# Engineering an Antibody Fv Against General Secretion Pathway Protein GspB

The target, GspB: MILEVLVYSERASERLVFISGQKYVEGQRVDGKFVLEAITEEGALLSHEGQRLLLSPRLNPYRPAGRAR

The starting Fv, numbered sequentially along each chain: VH: QVQLQQSGPGLVKPSQTLSLTCGISGDSISKKGQAWNWLRQSPSRGLEWLGRTDAYYSGDNDYAVSMKSRITINPDTSRNQFSLQLNSVTPEDTAVYYCARVNAYVRVRPLEVFDVWGRGTLVTVSS VL: QSVLTQPPSASGTPGQRVTISCSGSSSKTAGLIANWYQQVPGKPPKLLIYYNKLRQSGVSDRFSGSKSGTSASLAISGLQSEDEADYYCEAWDYSLGEPVFGGGTKLTVL

Here is the predicted structure of the unmutated complex.
Amino acid sequence: MILEVLVYSERASERLVFISGQKYVEGQRVDGKFVLEAITEEGALLSHEGQRLLLSPRLNPYRPAGRAR
Amino acid sequence: QVQLQQSGPGLVKPSQTLSLTCGISGDSISKKGQAWNWLRQSPSRGLEWLGRTDAYYSGDNDYAVSMKSRITINPDTSRNQFSLQLNSVTPEDTAVYYCARVNAYVRVRPLEVFDVWGRGTLVTVSS
Amino acid sequence: QSVLTQPPSASGTPGQRVTISCSGSSSKTAGLIANWYQQVPGKPPKLLIYYNKLRQSGVSDRFSGSKSGTSASLAISGLQSEDEADYYCEAWDYSLGEPVFGGGTKLTVL
Repeated sequence: MILEVLVYSERASERLVFISGQKYVEGQRVDGKFVLEAITEEGALLSHEGQRLLLSPRLNPYRPAGRAR
Repeated sequence: QVQLQQSGPGLVKPSQTLSLTCGISGDSISKKGQAWNWLRQSPSRGLEWLGRTDAYYSGDNDYAVSMKSRITINPDTSRNQFSLQLNSVTPEDTAVYYCARVNAYVRVRPLEVFDVWGRGTLVTVSS
Repeated sequence: QSVLTQPPSASGTPGQRVTISCSGSSSKTAGLIANWYQQVPGKPPKLLIYYNKLRQSGVSDRFSGSKSGTSASLAISGLQSEDEADYYCEAWDYSLGEPVFGGGTKLTVL
């Protein structure tokens, strides 16, 4: 699962994510298994059988690595 | 409403340093996930991204490959602003310079989404 | 050679639909994820569309975006005189690891 787009808003009706090419809003099922519990400023919070996973938009593997400044 | 206010001299002599400042109102430079960018636009080169800073992560900076040896972008958290310094300028650096925000709330992988722009500052490099 | 290619100009009459293309290459921009900006003369660029098809808040639904392969398109329906502007696509250059912009398209409303 890859988080491609994160749109957060204080208005819950405006929140959305794209995960592996598909659009989801809070409460929808992802990959038939996970429930999208919340869209937050930090990422998409998913749950499955009591386990939680945060998909974060922070990492971009297509940028040069290792730059502190 | 977020606004970016640019300031700095519009005329710079060759071999000198181009210096610009972008002030931020309606938002915080230190907000987690925000990125603060400089771009420029000229008739010959079009729109070019120059670099960015992320002040939340201790000035984590990223610069365009073509500019990397001459450019510095510094956040100033106490004044809620960030600067551009471009060393050793030539007439080819003549352009309109823009500052722009990447919003923490609208993230697209891998792309930068420039949702708020300053008005632009024409900088002419000439003797 | 430009990483992103746009036609230098486009035109239409009021009420018509116009499209503006942005062509990348698989070697530099992959399958092309594009943003679109409008620039009215004398003003900075304004974000219209991101992620090929998502409209920025406050942008008219007359503006829409799509992609096919390594090309993206911006469509403007119900063309108005106020749409006369320059339009730029932006994408990721995977070889440099940074944003790149197309050369821009000047749209004239006849």

All structures and effects on binding described here were estimates from computational modelling, not measurements.

## 1. Heavy Glu112Asp

The edit Glu112Asp in heavy CDR-H3 was predicted to destabilize the complex severely, and the starting design remained the current lead. Glutamate had rested against target Arg63 and formed a salt bridge with it. Aspartate offered the same charge with less reach, which may have mattered, but the mutant could not be placed reliably on the target and the cause stayed uncertain.

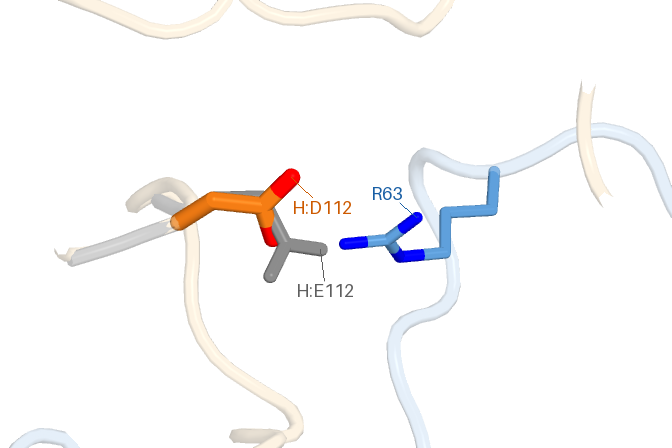
Heavy Glu112Asp overlaid on the earlier pose beside target Arg63, with the old side chain gray, the new one orange and the target's residues blue. Throughout, dashed lines are the polar contacts of just the one model drawn; the description keeps to bonds found in a majority of the models.

## 2. Heavy Arg107Trp

Arg107Trp in heavy CDR-H3 brought a predicted gain, and this mutant became the current lead. Arginine had touched target Pro57 and formed a backbone hydrogen bond with target Leu6. Tryptophan kept both contacts and also covered target Leu3, Glu4, Val5 and Asn60. Its broad ring probably suited this partly nonpolar surface well enough to outweigh losses elsewhere, including the salt bridge from heavy Glu112.

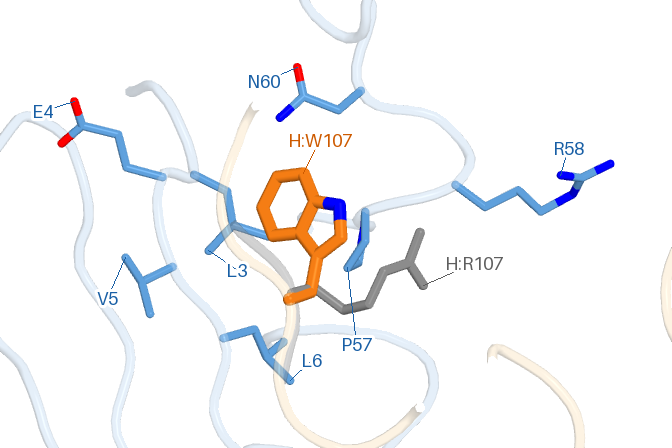
Heavy Arg107Trp with target Leu3 through Leu6, Pro57, Arg58 and Asn60.

## 3. Light Tyr50Met

Predicted binding was weaker with Tyr50Met in the light framework. Tyrosine had lain against target Val7, whereas methionine only grazed it. A flexible chain was apparently a poor substitute for the flat ring over this small hydrophobic residue.

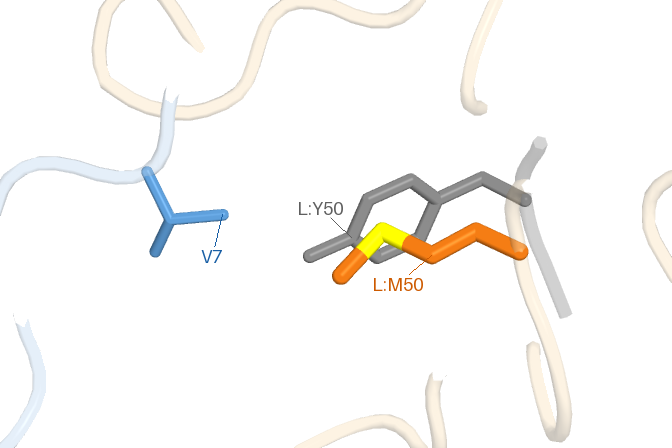
Light Tyr50Met beside target Val7.

## 4. Light Tyr50Leu and Tyr51Leu

Combining light Tyr50Leu with Tyr51Leu in the adjoining CDR-L2 caused a large predicted loss. Light Tyr50 had covered target Val7, while light Tyr51 had contacted target Glu4, Val5 and Phe18 and hydrogen-bonded to the glutamate. No dependable model of the mutant complex emerged. Leucine lacked both the ring and the hydroxyl, a plausible handicap, but the cost could not be divided between the edits.

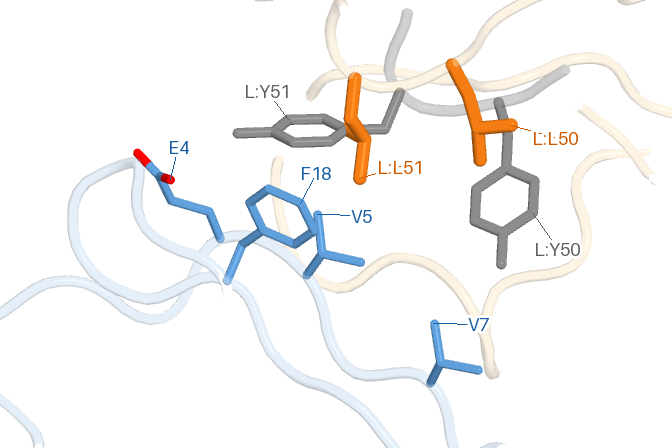
Light Tyr50Leu and Tyr51Leu with target Glu4, Val5, Val7 and Phe18.

## 5. Heavy Tyr105Trp

Tyr105Trp in heavy CDR-H3 left predicted binding essentially unchanged and was not adopted. Both residues contacted target Tyr8 and Glu41, with a backbone hydrogen bond to the former and a further hydrogen bond to the latter. Tryptophan also reached target Ser9 and Glu10, but extra aromatic surface seemed to be worth little along this polar stretch.

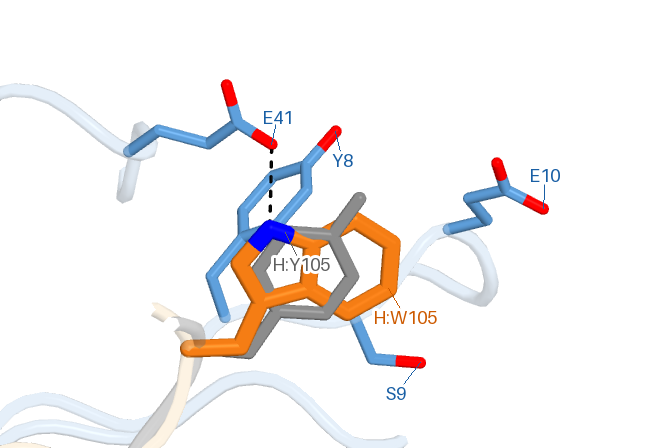
Heavy Tyr105Trp with target Tyr8, Ser9, Glu10 and Glu41.

## 6. Heavy Tyr105Lys and Arg109Tyr

Together, Tyr105Lys and Arg109Tyr in heavy CDR-H3 were predicted to stabilize the complex, and both entered the current lead. Heavy Lys105 kept the packing and backbone bond with target Tyr8 but let go of target Glu41. Heavy Tyr109 preserved the backbone bond to target Glu4, while its packing moved from target Glu4 and Tyr62 to Arg58, Asn60 and Pro61.

Elsewhere, heavy Glu112 regained its salt bridge and light Leu54 reached target Leu16. A neutral ring may have suited the target's arginine-bearing loop better than another positive charge, although neither edit could be credited alone.

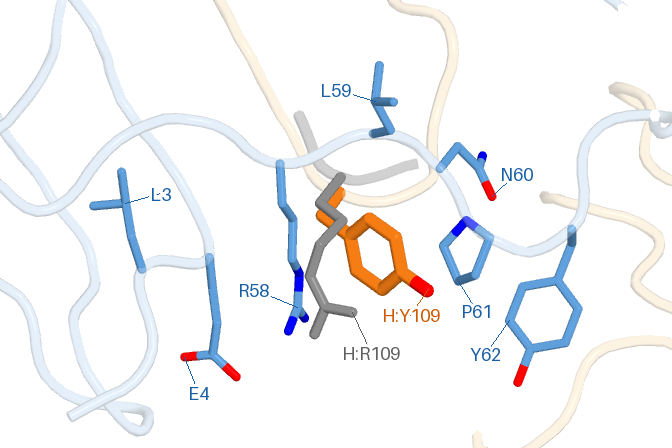
Heavy Arg109Tyr with target Leu3, Glu4 and Arg58 through Tyr62.

## 7. Heavy Val108Arg

The mutant carrying Val108Arg in heavy CDR-H3 was far inferior to the current lead by the score. Valine had made a nonpolar contact with target Val5, and with arginine the binding geometry became uncertain. A long, charged side chain probably could not fit between neighbors whose backbones were both bonded to the target.

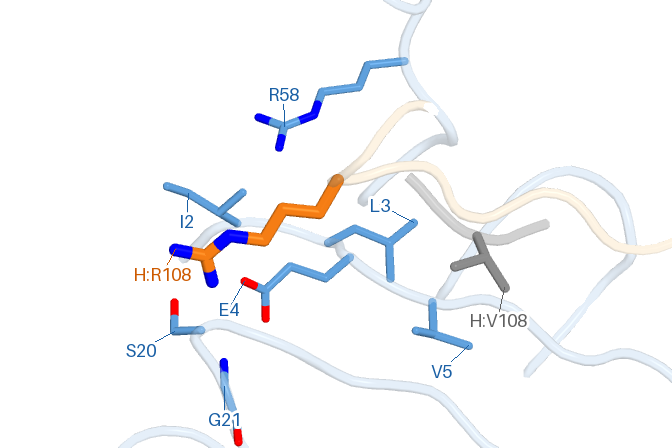
Heavy Val108Arg overlaid on the earlier pose, near target Ile2 through Val5, Ser20, Gly21 and Arg58.

## 8. Light Gly97Phe

A predicted loss followed Gly97Phe in light CDR-L3. Glycine had only skimmed target Tyr62 and Pro64. Phenylalanine settled against that proline, but other contacts disappeared, among them the salt bridge from heavy Asp62 to target Arg63. The added bulk may have disturbed the surrounding fit.

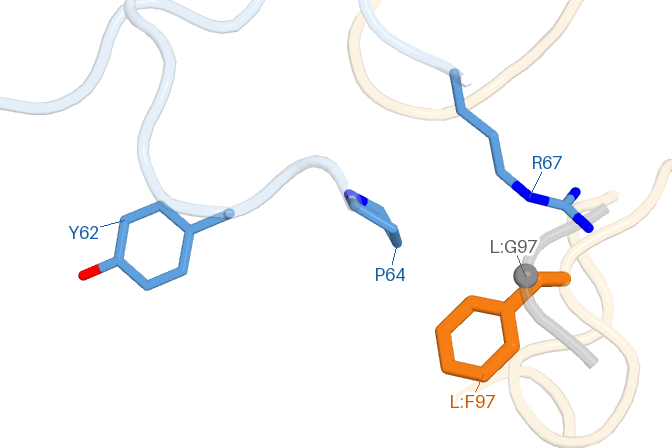
Light Gly97Phe with target Tyr62, Pro64 and Arg67.

## 9. Heavy Pro110Gly and light Trp92Ile

Predicted binding was much weaker when Pro110Gly in heavy CDR-H3 was paired with Trp92Ile in light CDR-L3. The proline's backbone had hydrogen-bonded to target Asn60, and the tryptophan had leaned on target Asn60 and Arg63. Afterward, glycine merely brushed target Tyr62 and Pro64, and isoleucine contacted only Pro64. A looser loop, the missing aromatic surface or both could have been responsible.

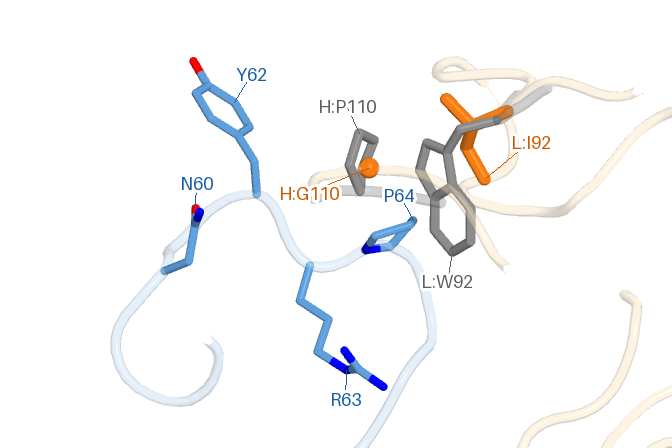
Heavy Pro110Gly and light Trp92Ile with target Asn60, Tyr62, Arg63 and Pro64.

## 10. Heavy Tyr109Arg and light Tyr94Met

The reversion heavy Tyr109Arg, made with Tyr94Met in light CDR-L3, was predicted to destabilize the complex. Arginine kept the backbone bond to target Glu4 and contacted target Ile2, Glu4 and Pro61, but gave up Arg58 and Asn60. Methionine touched target Tyr62 as its predecessor had. This was consistent with a preference for tyrosine at heavy 109, though the second edit prevented a clean test.

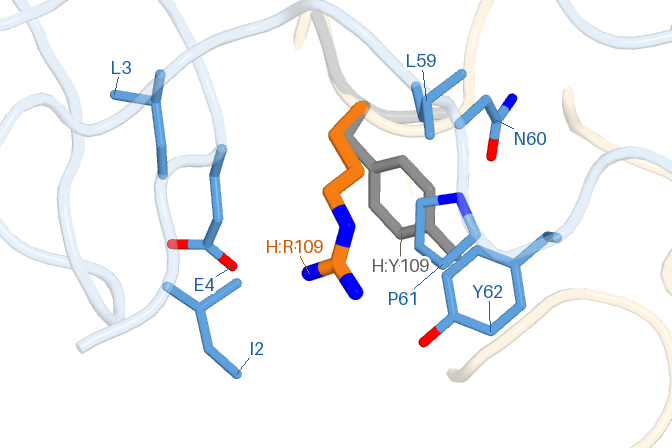
Heavy Tyr109Arg with target Ile2 through Glu4 and Leu59 through Tyr62.

## 11. Light Gly97Ser

Light Gly97Ser was about level with the current lead by the score, so glycine stayed. Serine made only glancing contact with target Pro64, suggesting that a small residue was tolerated where phenylalanine was not. Heavy Trp107 lost its packing against target Leu6 here too, so that contact alone was evidently a poor guide to the outcome.

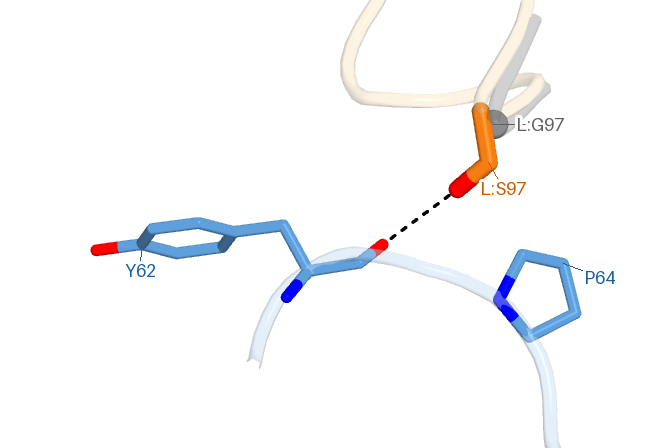
Light Gly97Ser near target Tyr62 and Pro64.

## 12. Light Leu54Met

Leu54Met in light CDR-L2 weakened predicted binding. Methionine contacted target Leu16 and Phe18, just as leucine had, but the Fv shifted, and heavy Asp62 and Glu112 both lost their salt bridges to target Arg63. Branched leucine may have seated the antibody in a way that the longer, unbranched chain did not.

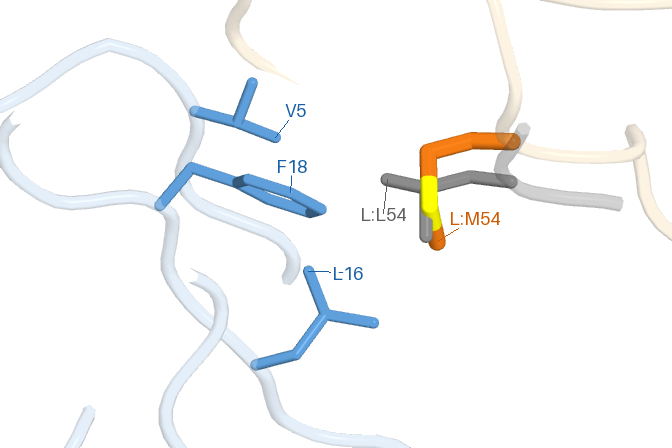
Light Leu54Met with target Val5, Leu16 and Phe18.

## 13. Heavy Arg52Trp and Trp107Arg

Arg52Trp in heavy CDR-H2, combined with the reversion heavy Trp107Arg, gave a predicted loss. Heavy Trp52 still touched target Arg63 and removed a close pairing of positive charges. Heavy Arg107, however, retained only the Leu6 backbone bond and Pro57 contact from tryptophan's wide footprint on the target, and lay near the positive target Arg69. Given mutant 2, the reversion was the likelier cause, while the separate effect of Arg52Trp remained unknown.

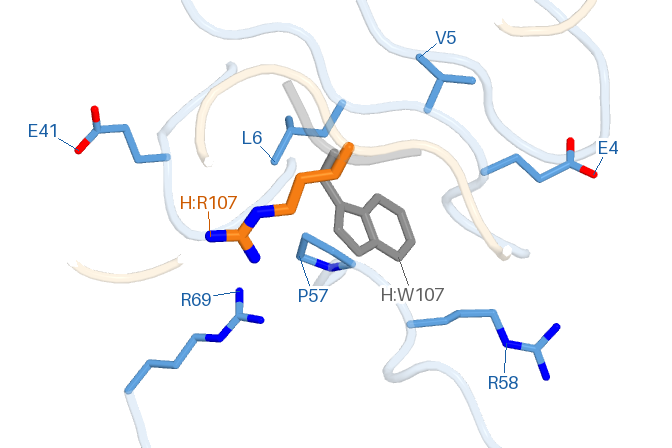
Heavy Trp107Arg with target Glu4 through Leu6, Glu41, Pro57, Arg58 and Arg69.

## 14. Heavy Lys105Gln

Heavy Lys105Gln was inferior by the score. Glutamine preserved the contacts with target Tyr8 and added a hydrogen bond to target Glu41. Farther away, heavy Asp62 lost its salt bridge to target Arg63 as heavy Glu112 gained one to target Arg67. These exchanges did not clearly explain the result. Lysine's charge may have been useful near target Glu10 and Glu41, even without a direct salt bridge.

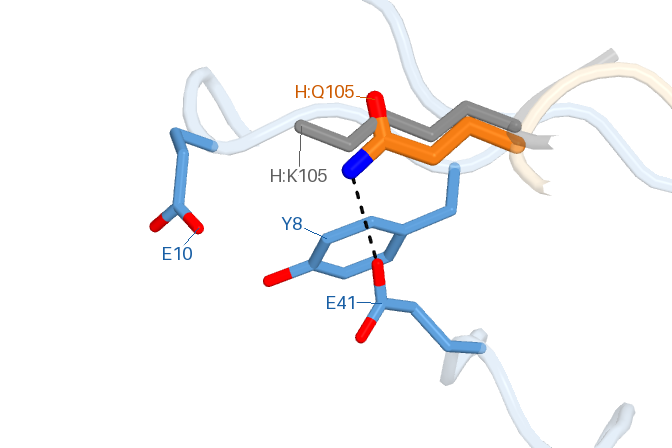
Heavy Lys105Gln with target Tyr8, Glu10 and Glu41.

## 15. Light Leu54Arg

Light Leu54Arg was predicted to destabilize the complex greatly. Leucine had sat on target Leu16 and Phe18, whereas the mutant yielded no trustworthy bound arrangement. Burying a charge against this hydrophobic patch was presumably costly, at a site where even methionine had fared poorly.

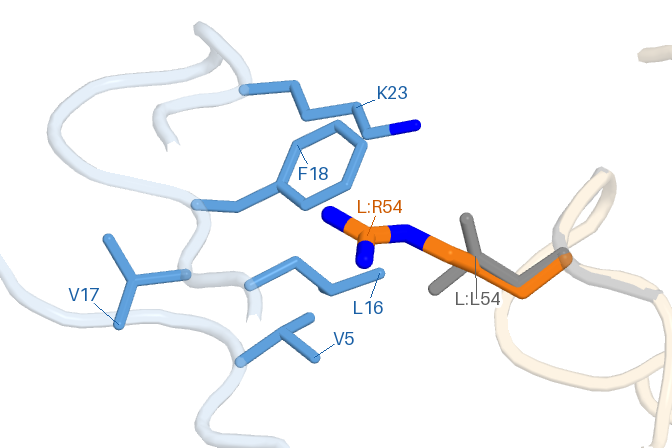
Light Leu54Arg overlaid on the earlier pose, near target Val5, Leu16 through Phe18 and Lys23.

## 16. Heavy Trp107Gln and light Tyr94Asp

Heavy Trp107Gln with light Tyr94Asp produced a large predicted loss. Glutamine held the backbone bond to target Leu6, but its packing was confined to target Leu6 and Pro57. Aspartate lost target Tyr62 and found no lasting partner. The Fv also moved, and the salt bridges to target Arg63 broke. Either missing ring could have contributed.

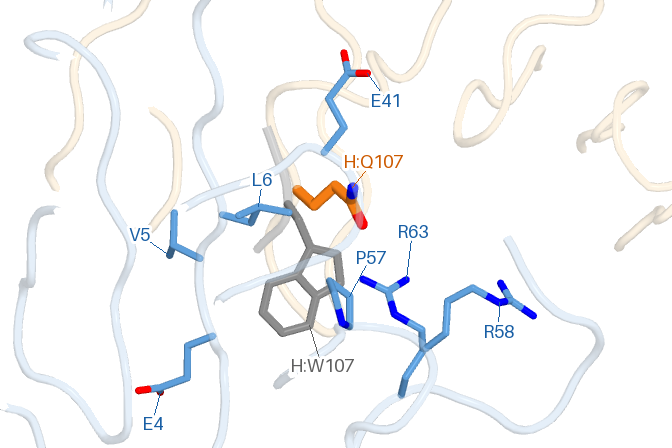
Heavy Trp107Gln with target Glu4 through Leu6, Glu41, Pro57, Arg58 and Arg63.

## 17. Light Tyr50Pro

With light Tyr50Pro, predicted binding was far weaker. The ring that had covered target Val7 was gone, and the complex was too uncertain for new contacts to be read. Proline may also have distorted the framework by restricting the backbone and removing its amide hydrogen.

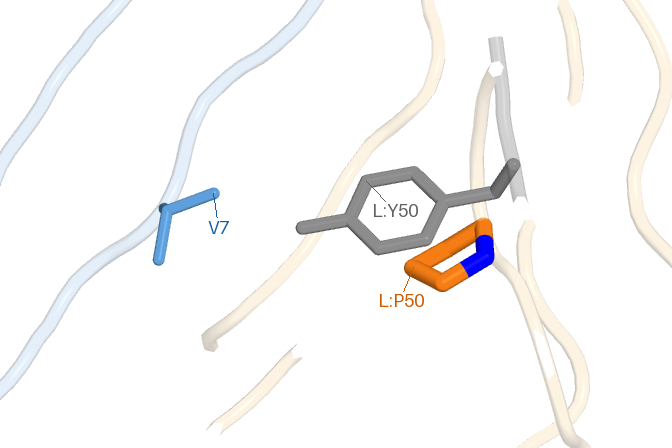
Light Tyr50Pro beside target Val7.

## 18. Light Tyr94Lys

Light Tyr94Lys made predicted binding stronger and joined the current lead. Lysine maintained the contact with target Tyr62, probably through its hydrocarbon stem, so a ring was not required here. Elsewhere, target Arg69 gained a hydrogen bond with the backbone of heavy Ala104 and packed against heavy Trp107. These additions may have accounted for the gain, but how the edit promoted them was unclear.

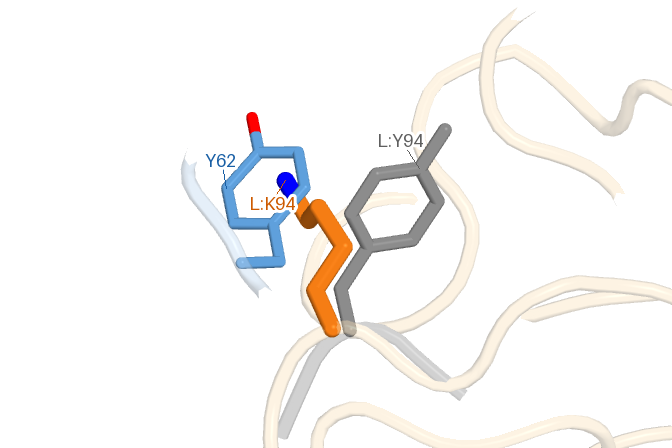
Light Tyr94Lys beside target Tyr62.

## The final design and the target's preferences

Mutant 18 was the best design overall, far superior to the start by the score and with a confidently modelled interface. It carried heavy Tyr105Lys, Arg107Trp and Arg109Tyr, plus light Tyr94Lys.

Its sequence: VH: QVQLQQSGPGLVKPSQTLSLTCGISGDSISKKGQAWNWLRQSPSRGLEWLGRTDAYYSGDNDYAVSMKSRITINPDTSRNQFSLQLNSVTPEDTAVYYCARVNAKVWVYPLEVFDVWGRGTLVTVSS VL: QSVLTQPPSASGTPGQRVTISCSGSSSKTAGLIANWYQQVPGKPPKLLIYYNKLRQSGVSDRFSGSKSGTSASLAISGLQSEDEADYYCEAWDKSLGEPVFGGGTKLTVL

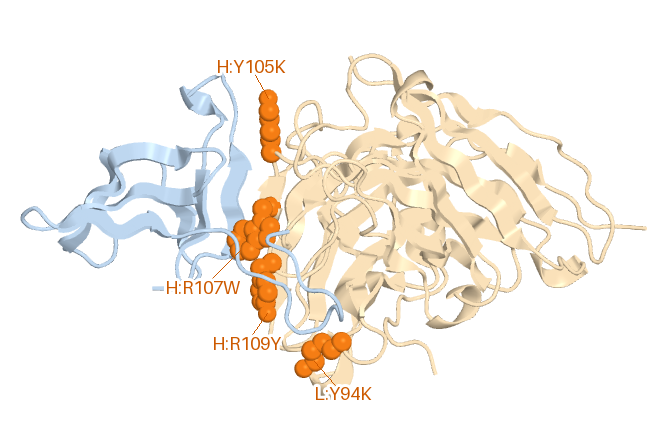
The whole final complex, with the target pale blue, the binder pale orange and the side chains that differ from the start as orange spheres.

The predictions favored a CDR-H3 that paired its backbone with the target's, joining heavy 105, 107 and 109 to target Tyr8, Leu6 and Glu4. Along this stretch they preferred a broad tryptophan at heavy 107, a small nonpolar valine at 108 and lysine over glutamine at 105. Support for heavy Tyr109, heavy Pro110 and light Trp92 around target Asn60 came only from paired edits.

On the light chain, they favored tyrosine at 50 over target Val7 and leucine at 54 against target Leu16 and Phe18. Light Tyr51 contacted the same face but was never tested alone. Lysine was preferred to tyrosine at light 94, and a small residue suited light 97. In the final model, acidic heavy Asp60, Asp62 and Glu112 met the basic patch of target Arg63 and Arg67, with glutamate strongly preferred to aspartate at heavy 112.

The predictions argued against arginine at the hydrophobic contacts of heavy 108 and light 54, bulk at light 97, and removal of the rings at heavy 107 and light 50. Even conservative edits at heavy 112 and light 54 were disfavored, suggesting that this target required the fitting length and shape as well as the fitting chemistry.